# Editing a minibinder against an Actinomycetaceae sensory transduction regulator

The target was a sensory transduction regulator from Actinomycetaceae.

Target sequence: MTLHVVTDDPKVPSPVTFERIGQAVETMGTSFEVFAEEGFGLANFSGFPFQFAFTTSGKFLSVRILWKTDLPMSTQAMAALFTAADQWNRERYFPTIYTLVDDGLIDVCADYICSVGAGMNDEQLVDNISAGVAAGMDGINFMQSIARGVATQLAK

Starting binder sequence: SKEERVEKLYKKAKFYLVFMLVFLGISPDSEKGKKAFELLEEALNAGDVQEIEHFLHQLPRILR

The predicted pose of the binder on its target:
Amino acid sequence: MTLHVVTDDPKVPSPVTFERIGQAVETMGTSFEVFAEEGFGLANFSGFPFQFAFTTSGKFLSVRILWKTDLPMSTQAMAALFTAADQWNRERYFPTIYTLVDDGLIDVCADYICSVGAGMNDEQLVDNISAGVAAGMDGINFMQSIARGVATQLAK
Amino acid sequence: SKEERVEKLYKKAKFYLVFMLVFLGISPDSEKGKKAFELLEEALNAGDVQEIEHFLHQLPRILR
């Protein structure tokens, strides 16, 4: 028995790969670099490095931004940034914001995760990357305003 | 190395988890606290930085 398969409609979802992410990122005006051994890609949007990676056996795509605040870890700074991140996470669908400490300094992460296990067509891929980038920058801008306030208070 | 990157991020994630539990007043021995530690250890055992990053993404929801 011979099966006749309709060949790809441009609107039919296809597997999401770093090659396709790179094509989408380039249509958005920046370059994309893949770090295959480390398992992620990078693109710079408006001076912010965004990381693209797959999680959970390829079922999810993460569009993630890290911002190094250069604020020293302290009870006051950590509490203020946790409170701001918690407020954001309660009030917004995405991204999720969290903080890390690296070498005694606070980093802020904003992470957008979307389902890719069933694939995406090109329009879906561009829409999700655009949403993750725009919302990630919004989340980081919000956290930057809080961090500036904390820095002013610590200088007193 | 891959193993060094995983361990470095695990330590940061564990610190974040502990600090978040203290900030939210959640006991490490509570159902939520125990579950969060279990999920962090599962992410470590997966052996990829990306799985620990996924845990960090999920953590605010886990602790709600």
């Amino acid at each position: 028995m011979t099966l006749h398969v309709v060949t790809d409609d441009p609107k039919v979802p296809s597997p999401v790969t770093f090659e396709r992410i790179g094509q989408a990122v380039e249509t958005m005006g920046t370059s994309f670099e893949v770090f295959a051994e480390e398992g992620f890609g990078l693109a710079n949007f408006s001076g912010f490095p965004f990381q693209f990676a797959f999680t959970t056996s390829g079922k999810f795509l993460s569009v993630r931004i890290l911002w190094k605040t250069d604020l020293p870890m302290s009870t006051q700074a950590m509490a203020a940034l946790f409170t701001a991140a918690d407020q954001w996470n309660r009030e917004r669908y995405f991204p999720t914001i969290y903080t890390l400490v690296d070498d005694g300094l606070i980093d802020v992460c904003a992470d957008y995760i979307c389902s890719v296990g069933a694939g995406m067509n090109d329009e879906q891929l561009v829409d999700n990357i655009s949403a993750g980038v725009a919302a990630g920058m919004d989340g980081i801008n919000f956290m930057q305003s809080i961090a500036r306030g904390v820095a002013t208070q610590l200088a007193k | 190395s891959k193993e060094e990157r995983v361990e470095k991020l695990y330590k940061k994630a564990k610190f974040y988890l502990v600090f978040m539990l203290v900030f939210l007043g959640i006991s490490p021995d509570s159902e939520k606290g125990k579950k969060a530690f279990e999920l962090l250890e599962e992410a470590l055992n997966a052996g990829d930085v990306q799985e620990i990053e996924h845990f960090l993404h999920q953590l605010p929801r886990i602790l709600r």

All structures and shifts in binding described here came from computation, and none from experiment.

## 1. L24R and E51D

The first candidate combined L24R in the binder's first helix with E51D in its third. L24 had no steady target contact, while E51 hydrogen-bonded to the backbone of target T56. Predicted affinity fell sharply, leaving the starting design as the running best. No reliable binding arrangement emerged. A shorter aspartate may have failed to reach T56, but the effects of the two edits could not be separated.

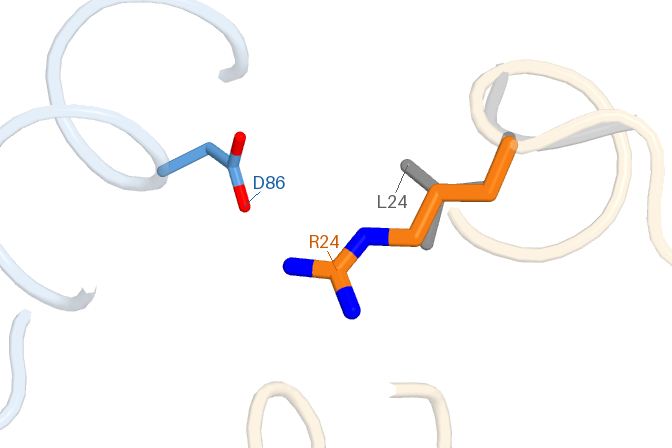
L24R near target D86, overlaid on the earlier design's pose, with the old side chain gray, the new one orange and target residues blue. These views use one predicted model apiece and draw its polar contacts as dashes; the description keeps to bonds found in a majority of the models.

## 2. M20A

M20A shortened a first-helix methionine that only grazed target F82. This candidate ranked far lower and was set aside. It could not be placed on the target with confidence. So light a contact hardly explained the loss, although the methionine may also have supported the binder's own packing.

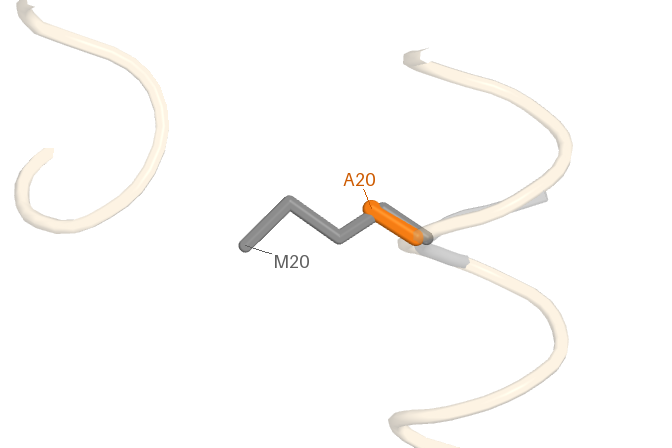
M20A overlaid on the earlier design's pose, with no target residue near enough to be drawn.

## 3. K8E and E53Q

K8E reversed the charge of a first-helix lysine that brushed target D102. E53Q neutralized a third-helix glutamate that hydrogen-bonded to target Q51 and lay against target R64 in a salt bridge. The pair was predicted to be severely damaging and was dropped. The binding arrangement became uncertain. Repulsion from D102 and loss of the salt bridge were both plausible causes.

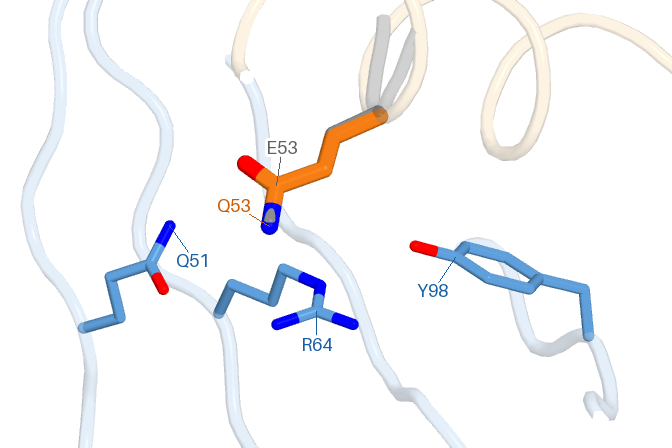
E53Q overlaid on the earlier design's pose, beside target Q51, R64 and Y98.

## 4. F23M and L44K

F23M replaced a first-helix ring resting on target A79 and F82, and L44K changed a second-helix leucine with no steady target contact. The modelled interface improved greatly, and both edits entered the running best.

M23 touched the same target residues, K44 made no lasting contact, and binder R64 stopped packing against target R90. Flexible methionine may have fitted the target helix better than a rigid ring, or lysine may have suited the binder's surface. Neither edit was tested alone.

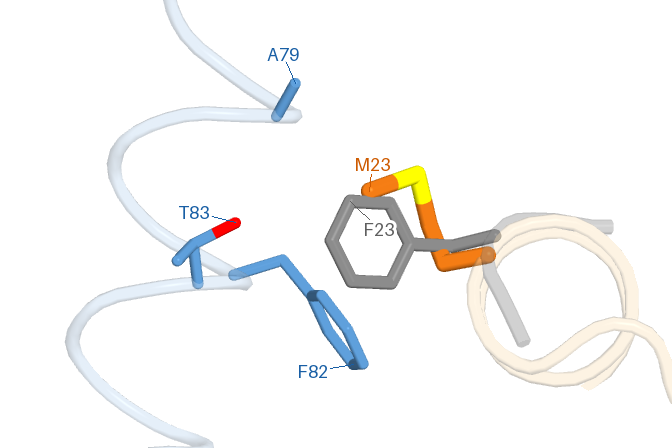
F23M beside target A79, F82 and T83.

## 5. E51Q

E51Q exchanged acid for amide in the binder side chain that hydrogen-bonded to the backbone of target T56. The result was a much poorer predicted binder, so E51 stayed. No convincing complex was obtained. Because glutamine is about the size of glutamate, the loss suggested a need for the carboxylate, a stronger acceptor for a backbone NH.

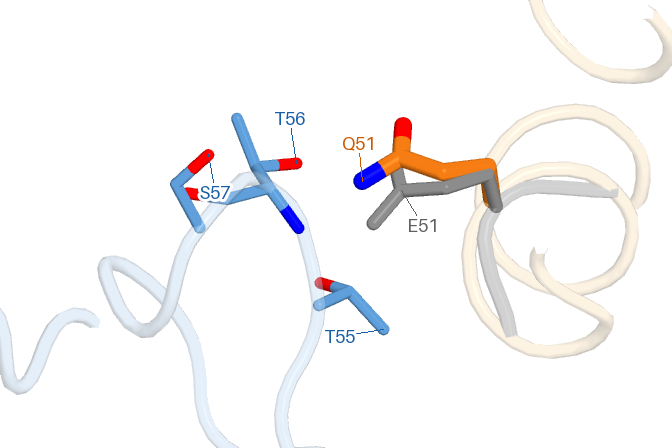
E51Q superimposed on the earlier design's pose, near target T55, T56 and S57.

## 6. P60T

Late in the binder's third helix, P60T replaced a proline that sat against target T96. Predicted affinity fell steeply, and the proline was retained. The candidate's position on the target was unresolved. Proline may have supplied a compact nonpolar contact, or its constrained backbone may have shaped the end of the helix.

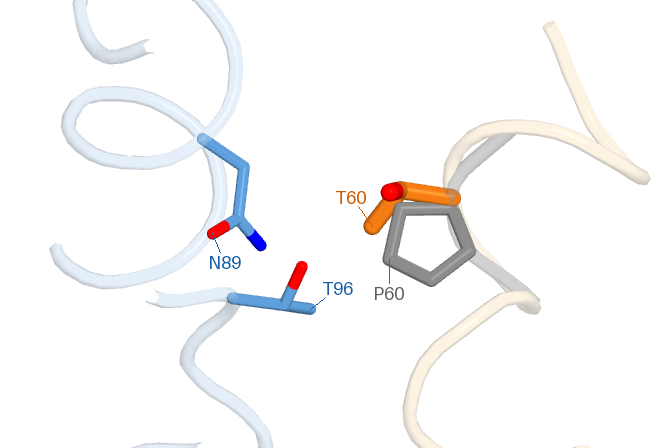
P60T superimposed on the earlier design's pose, near target N89 and T96.

## 7. K12M

K12M removed the charge from a first-helix position where lysine packed against target D102 and formed a salt bridge with it. The candidate ranked far higher and became the running best, now carrying K12M, F23M and L44K.

M12 still touched D102 and also reached target L100. Elsewhere, binder E51 gained packing against target T55, and binder H57 lost a hydrogen bond to target D111. Covering nonpolar L100 probably outweighed the salt bridge, since ion pairs exposed to water often contribute little.

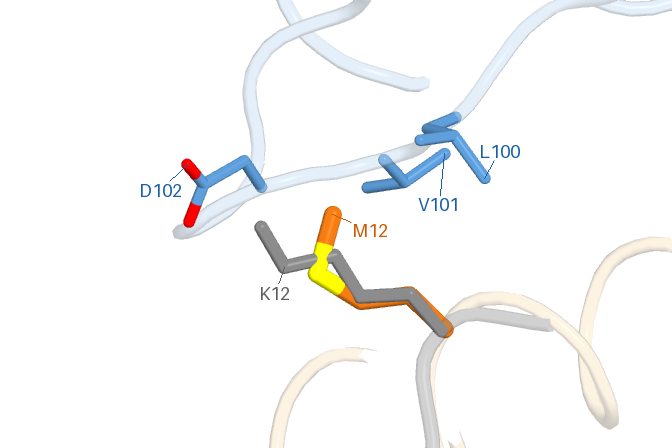
K12M beside target L100, V101 and D102.

## 8. L24F

L24F enlarged a binder leucine that, in the running best, rested against target F82. The modelled interface deteriorated badly, and leucine was kept.

The new ring touched target F82 and D86. Binder H57 regained its hydrogen bond to target D111, while binder E51 lost its packing against target T55. A bulky nonpolar ring beside charged D86 may have displaced water without offering a polar partner, or nudged the binder out of its preferred position.

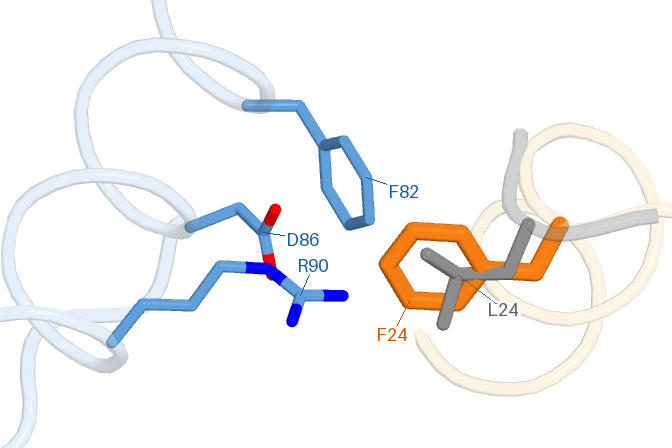
L24F beside target F82, D86 and R90.

## 9. H54F

H54F replaced a third-helix histidine that hydrogen-bonded to target T55 and nestled against target T55, F60 and I113. The edit was predicted to be tolerated, but offered no clear advantage and was not adopted.

F54 kept those packing partners without the hydrogen bond, and binder E51 no longer packed against T55. Ring packing seemed to matter more here than the polar contact, or the more hydrophobic ring made up for its loss.

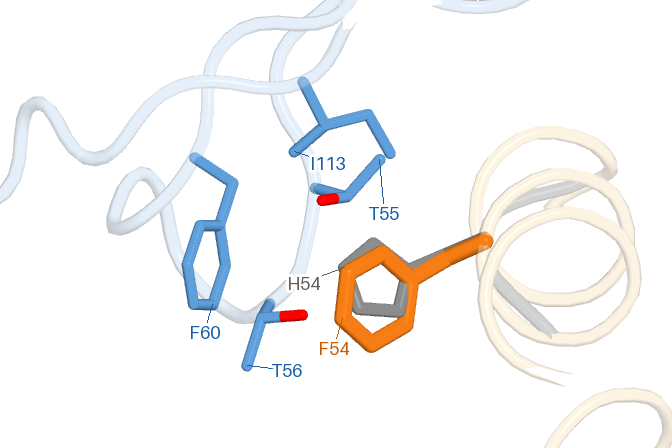
H54F among target T55, T56, F60 and I113.

## 10. M12K and E51K

M12K restored lysine where the binder's methionine touched target L100 and D102. E51K reversed the charge of the glutamate that lay against target T55 and bonded to the T56 backbone. This candidate ranked far lower, and neither edit was carried forward.

It had no dependable bound position. Undoing K12M presumably cost its earlier benefit. However, candidate 4 had formed a defined modelled complex with K12 and differed from this one only at position 51, which implicated E51K as well.

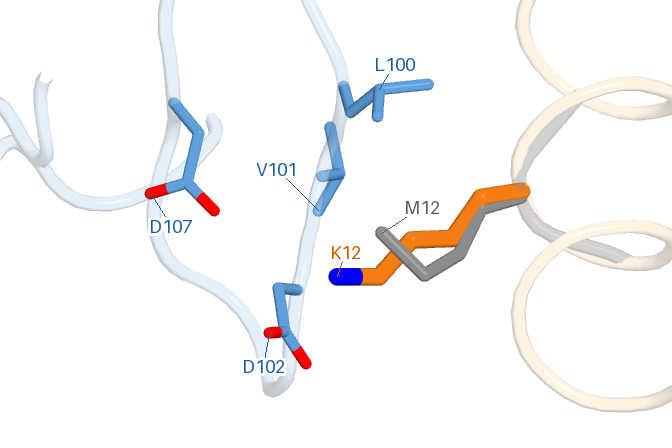
M12K overlaid on the earlier design's pose, near target L100, V101, D102 and D107.

## 11. L24R

L24R, this time alone, put a charge in place of the binder leucine touching target F82. Predicted affinity fell, and the running best stood.

R24 formed a salt bridge with target D86 but gave up the F82 contact and approached positively charged target R90. Binder R64 also moved away from R90 and lost its hydrogen bond to the backbone of target N89. The new ion pair apparently did not repay the lost contacts.

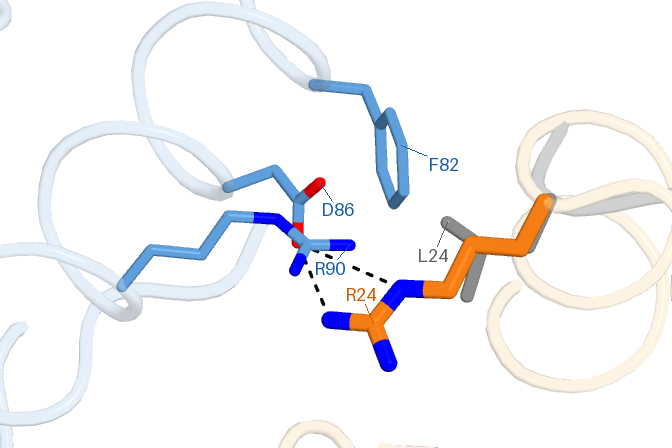
L24R beside target F82, D86 and R90.

## 12. F19I

F19I substituted a branched side chain for a first-helix ring lying against target M78 and F82. It gave a poorer predicted binder, so F19 remained.

I19 only skimmed M78 and no longer reached F82. Binder H57 gained a hydrogen bond to target D111 and binder R64 packed against target R90, while binder E51 lost its packing against target T55. Isoleucine was probably too short to span this nonpolar patch.

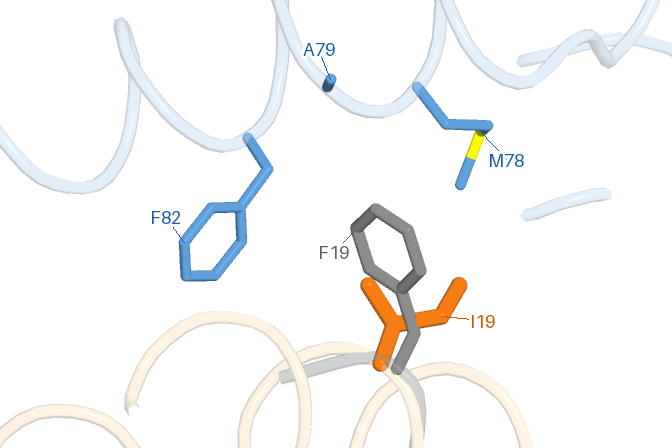
F19I beside target M78, A79 and F82.

## 13. M20V

M20V shortened the binder methionine that by now packed against target F82. Predicted affinity was essentially unchanged, and the running best kept M20.

Valine preserved the F82 contact, and binder H57 recovered its hydrogen bond to target D111. Alongside M20A, this suggested that the position needed some nonpolar bulk beyond a methyl group, although alanine had been tested in the starting design.

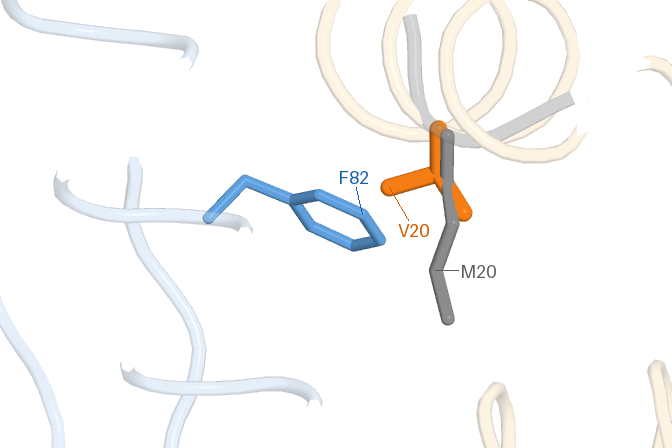
M20V beside target F82.

## 14. H54D

H54D placed an acid where the binder's histidine bonded to target T55 and touched target T55, F60 and I113. The edit was predicted to be highly damaging and was discarded. No trustworthy arrangement remained to inspect. Since phenylalanine had been tolerated, the likely problems were the missing ring and a charge beside nonpolar F60 and I113.

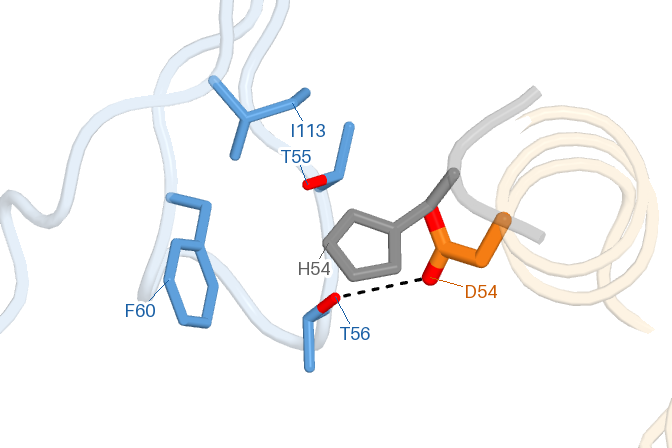
H54D with target T55, T56, F60 and I113.

## 15. R64A

R64A trimmed the binder's terminal arginine, which hydrogen-bonded to the backbone of target N89 and sat near the like charge of target R90. The candidate ranked far lower, and arginine stayed. The complex could not be modelled with confidence. Any relief from repulsion was apparently outweighed by losing the N89 bond, which may have anchored this end of the binder.

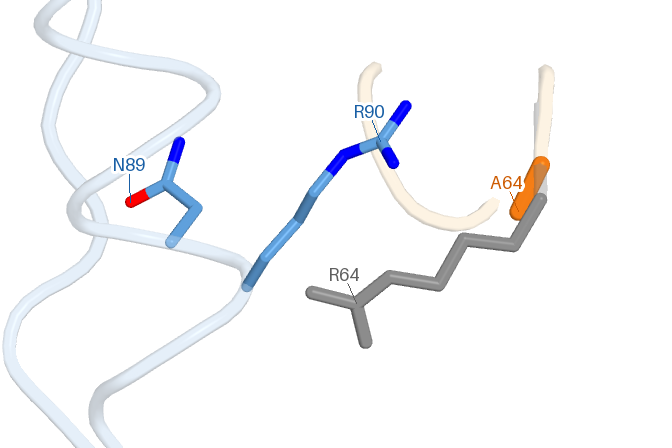
R64A in the binder, with target N89 and R90.

## 16. R64Q

R64Q put a neutral polar side chain in place of the same binder arginine, which bonded to the target N89 backbone near target R90. The modelled interface deteriorated, though less than with alanine, and the edit was not kept. Q64 made only glancing contact with N89 and R90. Glutamine perhaps retained some of arginine's reach, but too little to hold the hydrogen bond.

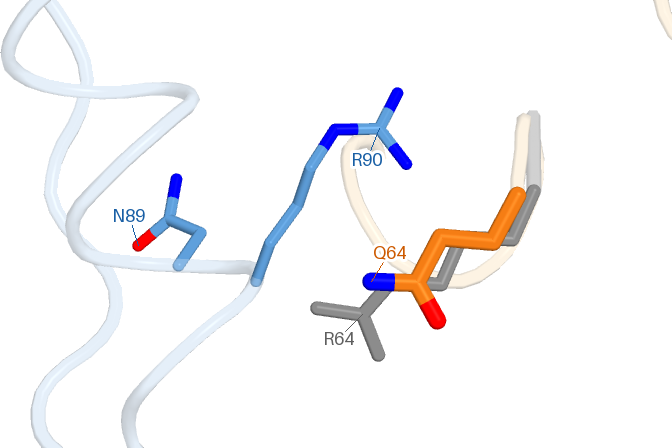
R64Q in the binder, with target N89 and R90.

## The resulting design

Candidate 7 was the best overall. With K12M, F23M and L44K, it ranked far higher than the start and had a confidently predicted interface.

Final binder sequence: SKEERVEKLYKMAKFYLVFMLVMLGISPDSEKGKKAFELLEEAKNAGDVQEIEHFLHQLPRILR

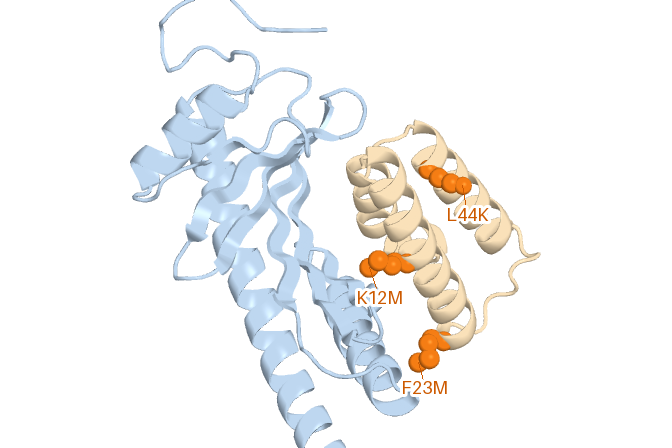
The whole final complex, with the target pale blue, the binder pale orange and side chains that differ from the start as orange spheres.

## What this target wants from a binder

The predictions favored a largely nonpolar face on the binder's first helix. M12, F15 and Y16 met the target strand from Y98 to D102, with binder K8 supplying a salt bridge to D102. Binder F19, M20, M23 and L24 gathered around target F82. Methionine was preferred to lysine at position 12, an aromatic ring to isoleucine at 19, and leucine to phenylalanine or arginine at 24. Position 20 accepted methionine or valine, while M23 was assessed only together with K44.

On the third helix and its tail, the predictions favored glutamate at 51 for the target T56 backbone, histidine or phenylalanine at 54 for target F60 and I113, proline at 60 against target T96, and arginine at 64 for the target N89 backbone. Binder Q50, E53, L56, H57 and R61 also contacted the target, with E53 pairing with target R64, but none was edited alone.

The predictions argued against neutralizing or reversing the binder's charge at 51, placing aspartate at 54, or cutting 20 or 64 back to alanine. They also cautioned against trading nonpolar packing for a salt bridge: at both 12 and 24, the nonpolar side chain ranked higher than the charged one that formed an ion pair.